# A nanobody against a bacterial UPF0102 protein

The starting design was a nanobody (VHH) set against helices and loops of the bacterial UPF0102 protein SAMN05421783_113124. Every structure and binding effect described here was computed, not measured.

Target sequence: MSGDAHRPSSGTTDQAVGPRGVGDAKERLAEDYLKRRHLQPIVRNHRCRFGEIDLVMRDGATLVFVEVRYRRSERFGTAAETVDRRKQQRLTAAASHYLQAHPTVLPCRFDVVAVSGEDRIEWIKNAFSVET

Starting design: EVQLLESGGGEVQPGGSLRLSCAASGFTISNVNMSWYRQAPGKQREWVSVILGDGDTEYAESVKGRFTISRDNAKNTLYLQMSSLRAEDTAVYYCAKETFRRVPGGFGHKVYWGQGTLVTVKP

Structure prediction before any mutation:
């Protein structure tokens, strides 16, 4: 079921197919990590036509859009965790779509959670600015 | 100051075509996400289409295949080409710049709206 302005989905409804199956496991690890740090889950895999927001969480009075990344090759520096400009534009548009369907007065931010082998996790708060 | 000025609305017969324009000022349209919305009488404003900063486009299912969003960066203008129009397309059409701005505690969602242009598809 795709996420949209019509009917928000509650909970997690994953249709594991190829890379999604591996991505679902890493997203679950990221979600569990964030829950242990007192973030409240709202939605997993909010899908819209131009992309997917991996996790929507709440950190107190802040709405958090989370991109979950799997580091499969080199672990040299944080360049592998950087969200490039094109991906930022798509995540920003997906977040706008979510907020049109789920209006809020809460401020928001965009975080990255990088997951690697051995379940190592790096959490990057405010991974990119969306200010225009 | 961001300003959006729509034009091109009017009356049209079913099956007809119109092109809407949105002249933007106060910012450069070429690298930002721009959208069209519409509001039919008595209904909530609904999303119609978006063009992303990289040029990718998406459409609401109800208009896919009939409407085309585009922009002319030299004229700083967004377009919506509408064809095969139906009575259900009757609405005020709005150009929108959807953005986020710094607020205490993070970023707030901000949408800049034009004043709208009326499209009437005769019964």
């Amino acid at each position: 079921m795709s996420g949209d302005a019509h009917r928000p989905s509650s909970g997690t409804t994953d249709q594991a197919v190829g890379p999604r199956g591996v991505g679902d496991a890493k997203e679950r690890l990221a979600e569990d990590y964030l829950k242990r740090r007192h973030l409240q889950p709202i939605v997993r895999n909010h899908r819209c036509r131009f992309g997917e927001i991996d996790l929507v969480m709440r950190d107190g009075a802040t709405l958090v859009f989370v991109e979950v990344r799997y580091r499969r090759s080199e672990r040299f520096g944080t360049a592998a965790e950087t969200v490039d400009r094109r991906k930022q534009q798509r995540l920003t548009a997906a977040a706008s779509h979510y907020l049109q369907a789920h209006p809020t007065v809460l401020p928001c931010r965009f975080d990255v959670v990088a997951v690697s082998g051995e379940d190592r996790i790096e959490w990057i708060k405010n991974a990119f600015s969306v200010e225009t | 100051e961001v300003q959006l000025l729509e034009s091109g609305g009017g009356e049209v017969q079913p099956g007809g075509s119109l092109r809407l324009s949105c002249a933007a000022s106060g910012f450069t349209i070429s690298n930002v996400n721009m959208s069209w919305y519409r509001q039919a009488p008595g209904k909530q404003r609904e999303w119609v289409s978006v063009i992303l900063g990289d040029g990718d486009t998406e459409y609401a299912e109800s208009v896919k295949g009939r409407f085309t969003i585009s922009r002319d960066n030299a004229k700083n203008t967004l377009y919506l080409q509408m064809s095969s129009l139906r009575a259900e397309d009757t609405a005020v059409y709005y150009c929108a710049k959807e953005t986020f701005r710094r607020v205490p505690g993070g970023f707030g969602h901000k949408v800049y709206w034009g004043q709208g242009t009326l499209v009437t598809v005769k019964p």

Residues were numbered sequentially along each chain, not by an antibody scheme. In the binder's CDR2, D54 and D56 formed salt bridges with target R86 and R90, while binder W47, V50 and E58 gathered around the target loop bearing R49 and F50. In CDR3, F100 and H109 lay along the target's helical surface from T92 to Q100. Binder V103 rested on target P107, and binder F107 shared a backbone hydrogen bond with target C108.

## 1. H109I

The change H109I, in CDR3, was predicted to impair binding severely. The histidine had hydrogen-bonded to target S96 and lain against L99 and Q100. Isoleucine has no polar group for such a bond, a possible cause, although the variant could not be placed reliably enough to tell.

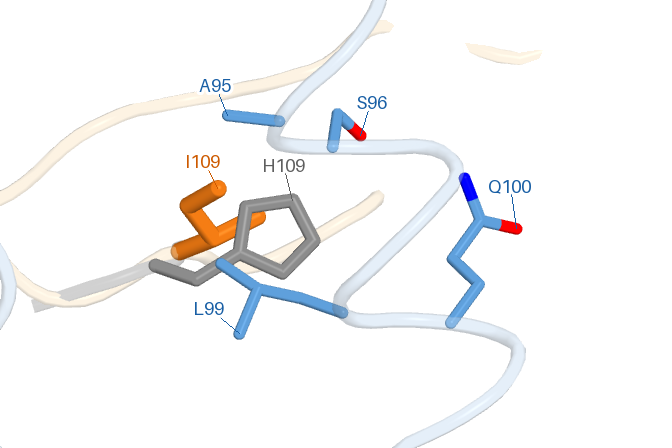
H109I is shown with the old side chain in gray, the new one in orange, and target A95, S96, L99 and Q100 in blue. Throughout, dashed lines are the polar contacts of just the one model drawn; the text follows the consensus of the predictions, so the two can differ.

## 2. F100E

With F100E in CDR3, the variant scored far below the starting design. The ring had nestled among target T92, A95, L99, C108 and V130. No dependable pose emerged for the glutamate variant, presumably because this largely nonpolar patch could not compensate a buried charge.

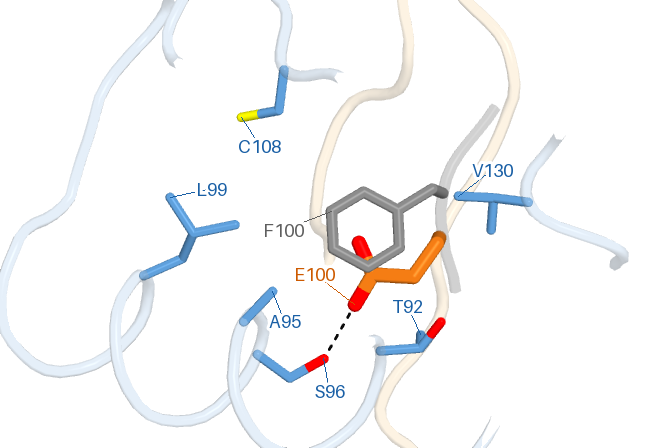
F100E is shown with target T92, A95, L99, C108 and V130.

## 3. P104I

Predicted affinity was essentially unmoved by P104I in CDR3, and the change was not kept. Proline and isoleucine both merely grazed target P107, which suggested that neither contributed much to recognition.

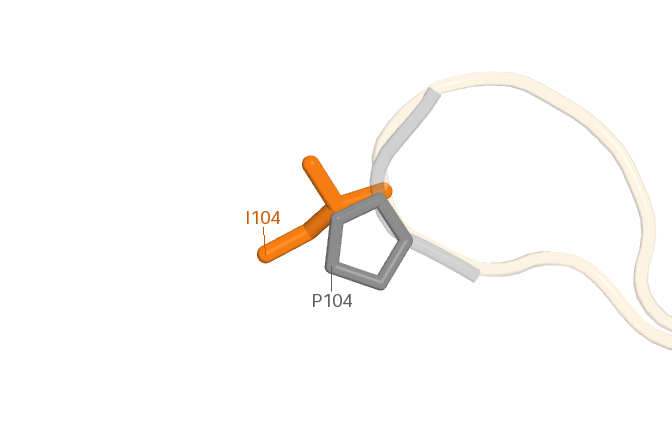
P104I is shown with no target residue near enough to be drawn.

## 4. G105A

At the next CDR3 position, G105A scored about level with the starting design, which remained the working design. Glycine had only brushed target T62 and P107, whereas alanine settled against P107. The closer contact brought no evident benefit.

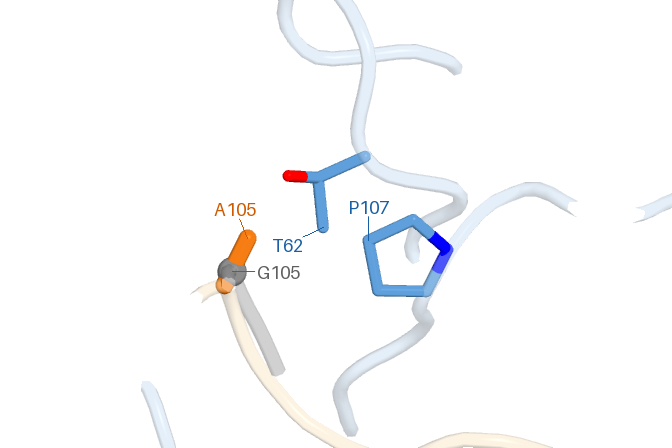
G105A appears beside target T62 and P107.

## 5. V103P

The modelled interface deteriorated sharply with V103P in CDR3. Valine had leaned on target P107, and the variant had no trustworthy placement. Since proline restricts the backbone and lacks an amide hydrogen, a distorted loop may have mattered more than the loss of that contact.

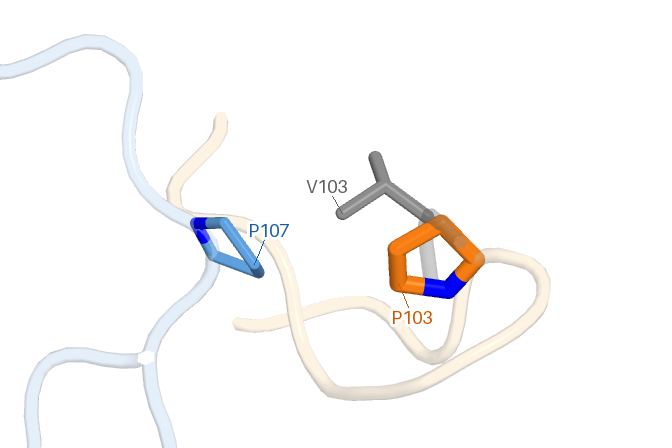
V103P is drawn with target P107.

## 6. G108L

G108L, also in CDR3, was predicted to improve binding and entered the working design. Glycine had made no lasting contact, but leucine lay against target P107, whose nonpolar ring suits an aliphatic partner. That pairing probably supplied the gain, though the loop also adjusted: binder T99 gained a hydrogen bond to the backbone of target E131, while binder V103 and F107 lost their packing against target P107 and E131, respectively.

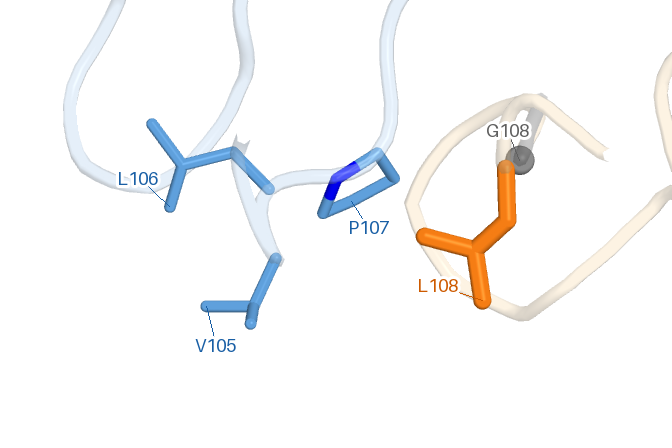
G108L is shown with target V105, L106 and P107.

## 7. D54K, P104M and G105Y

Predicted affinity fell when D54K in CDR2 was combined with P104M and G105Y in CDR3. Aspartate had formed a salt bridge with target R86 and a backbone hydrogen bond to Q89. Lysine scarcely reached Q89, and binder D56 lost its own bridge to target R86. The methionine found no steady partner, and the tyrosine only skimmed target C108 and R109. A positive charge near the target's arginines was a plausible cause, but the three changes were not separated.

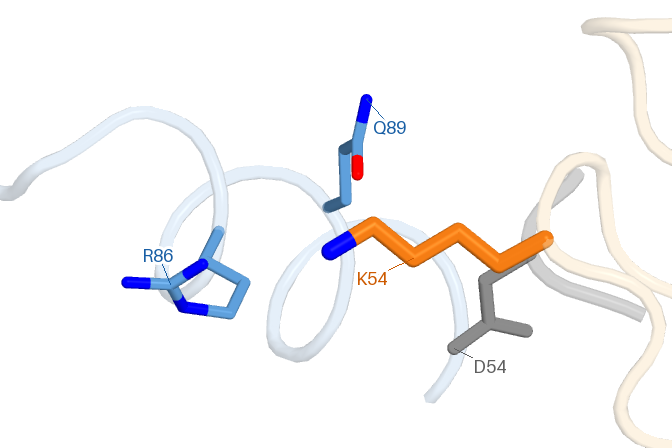
D54K is shown with target R86 and Q89, the old binder laid onto the new pose.

## 8. N33F

In CDR1, N33F scored below the working design. Asparagine had lightly touched target Q89, T92 and A93, and phenylalanine pressed against the last two. Other contacts were traded: binder L52 shifted from target R90 to F50 and A93, and binder D54 lost its backbone hydrogen bond to target Q89. The ring may have been too large to fit without disturbing CDR2.

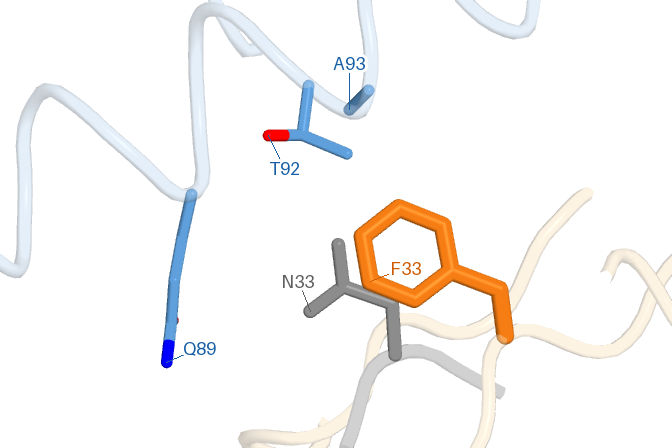
N33F appears with target Q89, T92 and A93.

## 9. H109I

H109I was tried again, now alongside binder L108, and predicted affinity fell steeply. This time a pose was available. Isoleucine still met target S96 and L99, but the hydrogen bond to S96 and the contact with Q100 were gone. Binder F100 also lost its hold on target L99 and C108. Histidine thus seemed to provide both a polar anchor and support for neighbouring contacts.

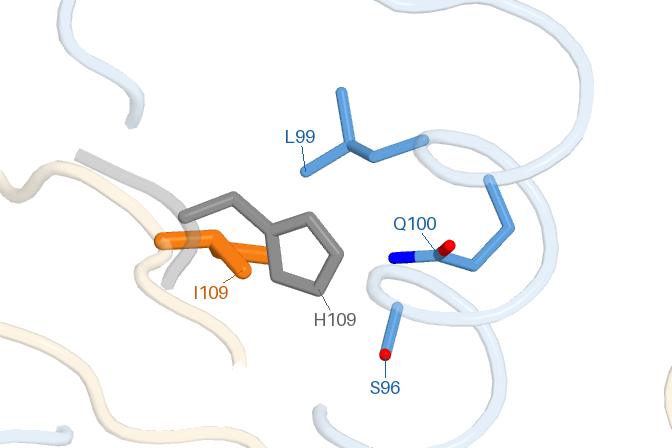
H109I is drawn with target S96, L99 and Q100.

## 10. D56W

The CDR2 change D56W was predicted to impair binding. Salt bridges to target R86 and R90 gave way to packing against target F50 and R90. The broad indole surface apparently could not make up for a carboxylate paired with the arginines.

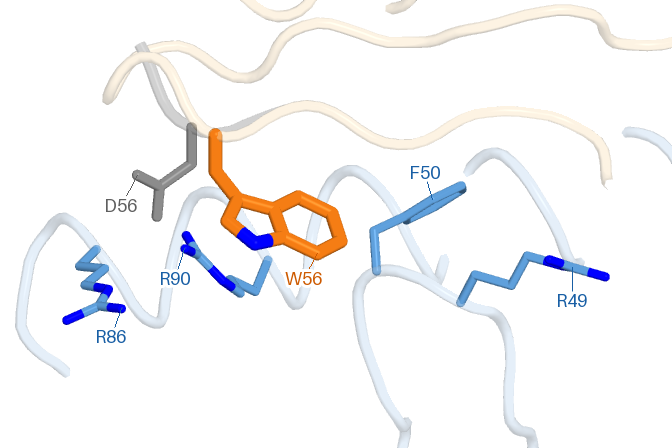
D56W is shown with target R49, F50, R86 and R90.

## 11. V50E

The modelled interface improved with V50E in CDR2, and the change was carried forward. Like valine, glutamate lay against target F50, but it also reached target R49 to form a salt bridge. Binder L52 gained contact with target F50 as well. The likely advantage was a complementary charge added without sacrificing packing.

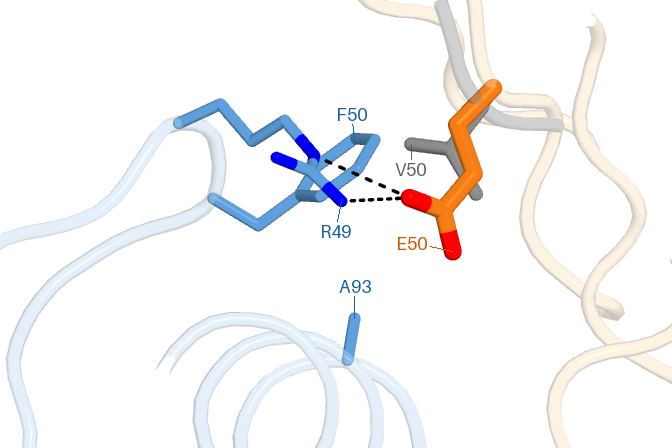
V50E appears with target R49, F50 and A93.

## 12. N33L, E58F and E98P

Together, N33L in CDR1, E58F in CDR2 and E98P in CDR3 scored above the working design, and all three were retained. Leucine exchanged a hydrogen bond to the backbone of target Q89 for nonpolar contact with A93. Phenylalanine kept glutamate's partners, target R49 and F50, both of which can stack with an aromatic ring. Proline gave up hydrogen bonds to target S96 and Q100 and hardly touched either.

Further along CDR3, binder F100 gained a backbone hydrogen bond to target T132, and binder R102 a salt bridge with target E131. Better packing or a reshaped loop could each have helped, and no single change could be credited.

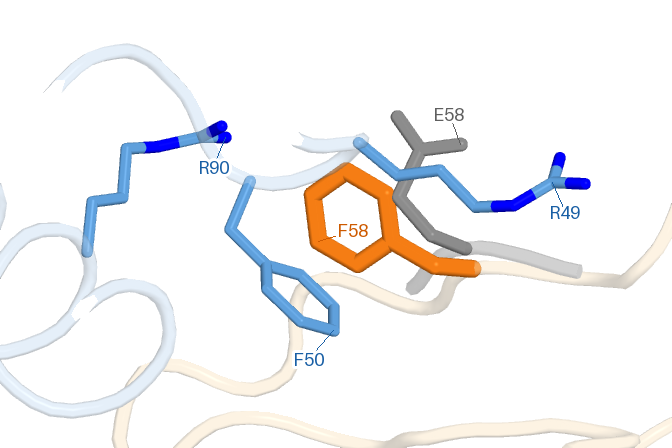
E58F is drawn with target R49, F50 and R90.

## 13. E50V, F58E and P98W

Two CDR2 reversions, E50V and F58E, came with P98W in CDR3, and the modelled interface deteriorated. Valine preserved the contact with target F50, while glutamate at position 58 left target R49 and bridged to R90. Tryptophan reached target F50, A93 and S96, but binder F100 lost contact with target A95, L99 and C108. The new contacts may have come at the expense of this nonpolar patch, though the responsible change was not isolated.

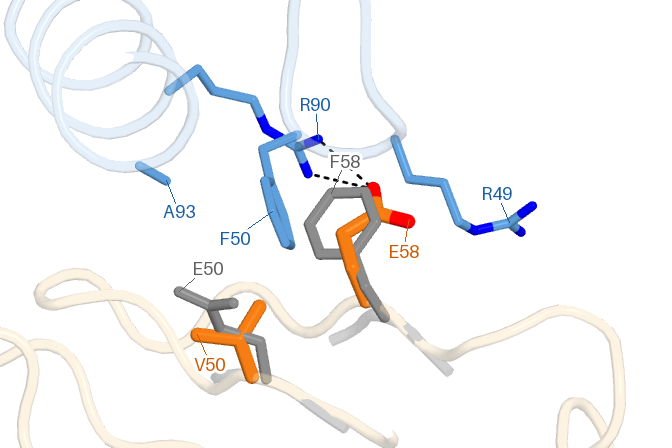
F58E and E50V are shown with target R49, F50, R90 and A93.

## 14. L33F, F58E and P98W

Combining L33F with F58E and P98W produced a large fall in predicted affinity. Position 33 shifted from target A93 to Q89 and T92. Glutamate bridged to target R90 but abandoned R49 and F50, and tryptophan sat much as in the previous step. Binder R102 lost its polar links to target S129 and E131. The result was consistent with a poor fit for phenylalanine at position 33, as in step 8, without proving it.

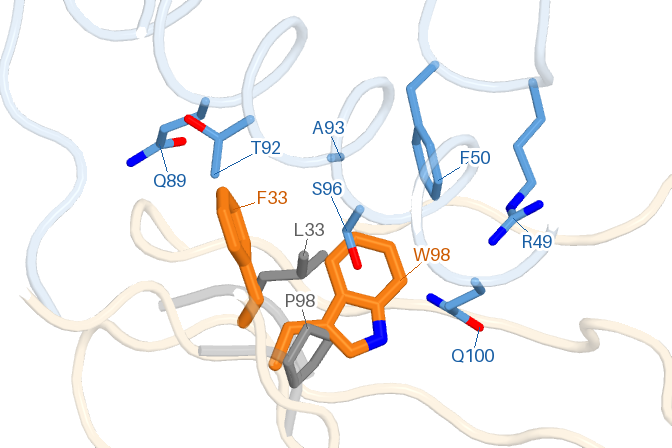
P98W and L33F appear with target F50, Q89, T92, A93 and S96.

## 15. F100W

F100W in CDR3 scored below the working design. Tryptophan kept the phenylalanine's packing partners and added target F110, but backbone hydrogen bonding to target T132 disappeared, as did the bridge from binder R102 to target E131. The larger ring probably displaced the loop from its alignment with the target's C-terminal tail.

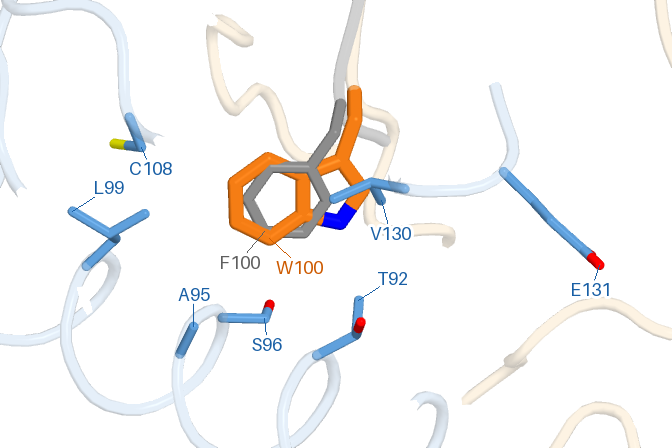
F100W is shown with target T92, A95, L99, C108, V130 and E131.

## The final design

The best design was that of step 12, which carried N33L, V50E, E58F, E98P and G108L. It scored far above the starting design, and its interface was modelled with confidence.

Final sequence: EVQLLESGGGEVQPGGSLRLSCAASGFTISNVLMSWYRQAPGKQREWVSEILGDGDTFYAESVKGRFTISRDNAKNTLYLQMSSLRAEDTAVYYCAKPTFRRVPGGFLHKVYWGQGTLVTVKP

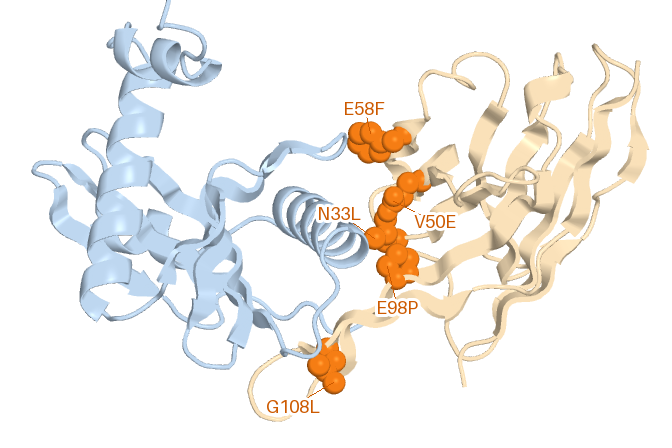
The whole final complex is shown with the target in pale blue, the binder in pale orange and the side chains that differ from the start as orange spheres.

## What the target asked of a binder

In CDR3, the predictions favored phenylalanine at position 100 for the nonpolar patch around target A95 and L99, histidine at 109 to hydrogen-bond with target S96, and leucine at 108 against target P107. Backbone hydrogen bonds from binder F100 and F107 to target T132 and C108 accompanied this arrangement.

In CDR2, they favored acidic residues near the target's arginines, most clearly aspartate at 56 facing target R86 and R90. Glutamate at 50 also helped, although its bridge to target R49 did not persist in the final model. Binder L33, F58 and P98 were favored as a set.

The predictions disfavored glutamate or tryptophan at binder position 100, isoleucine at 109, proline at 103, phenylalanine at 33 and tryptophan at 56. Lysine at 54 and tryptophan at 98 were suspect but appeared only in combinations, while the single changes at 104 and 105 made little difference. Large aromatic residues that gained contacts while disrupting established polar ones tended to lower predicted affinity.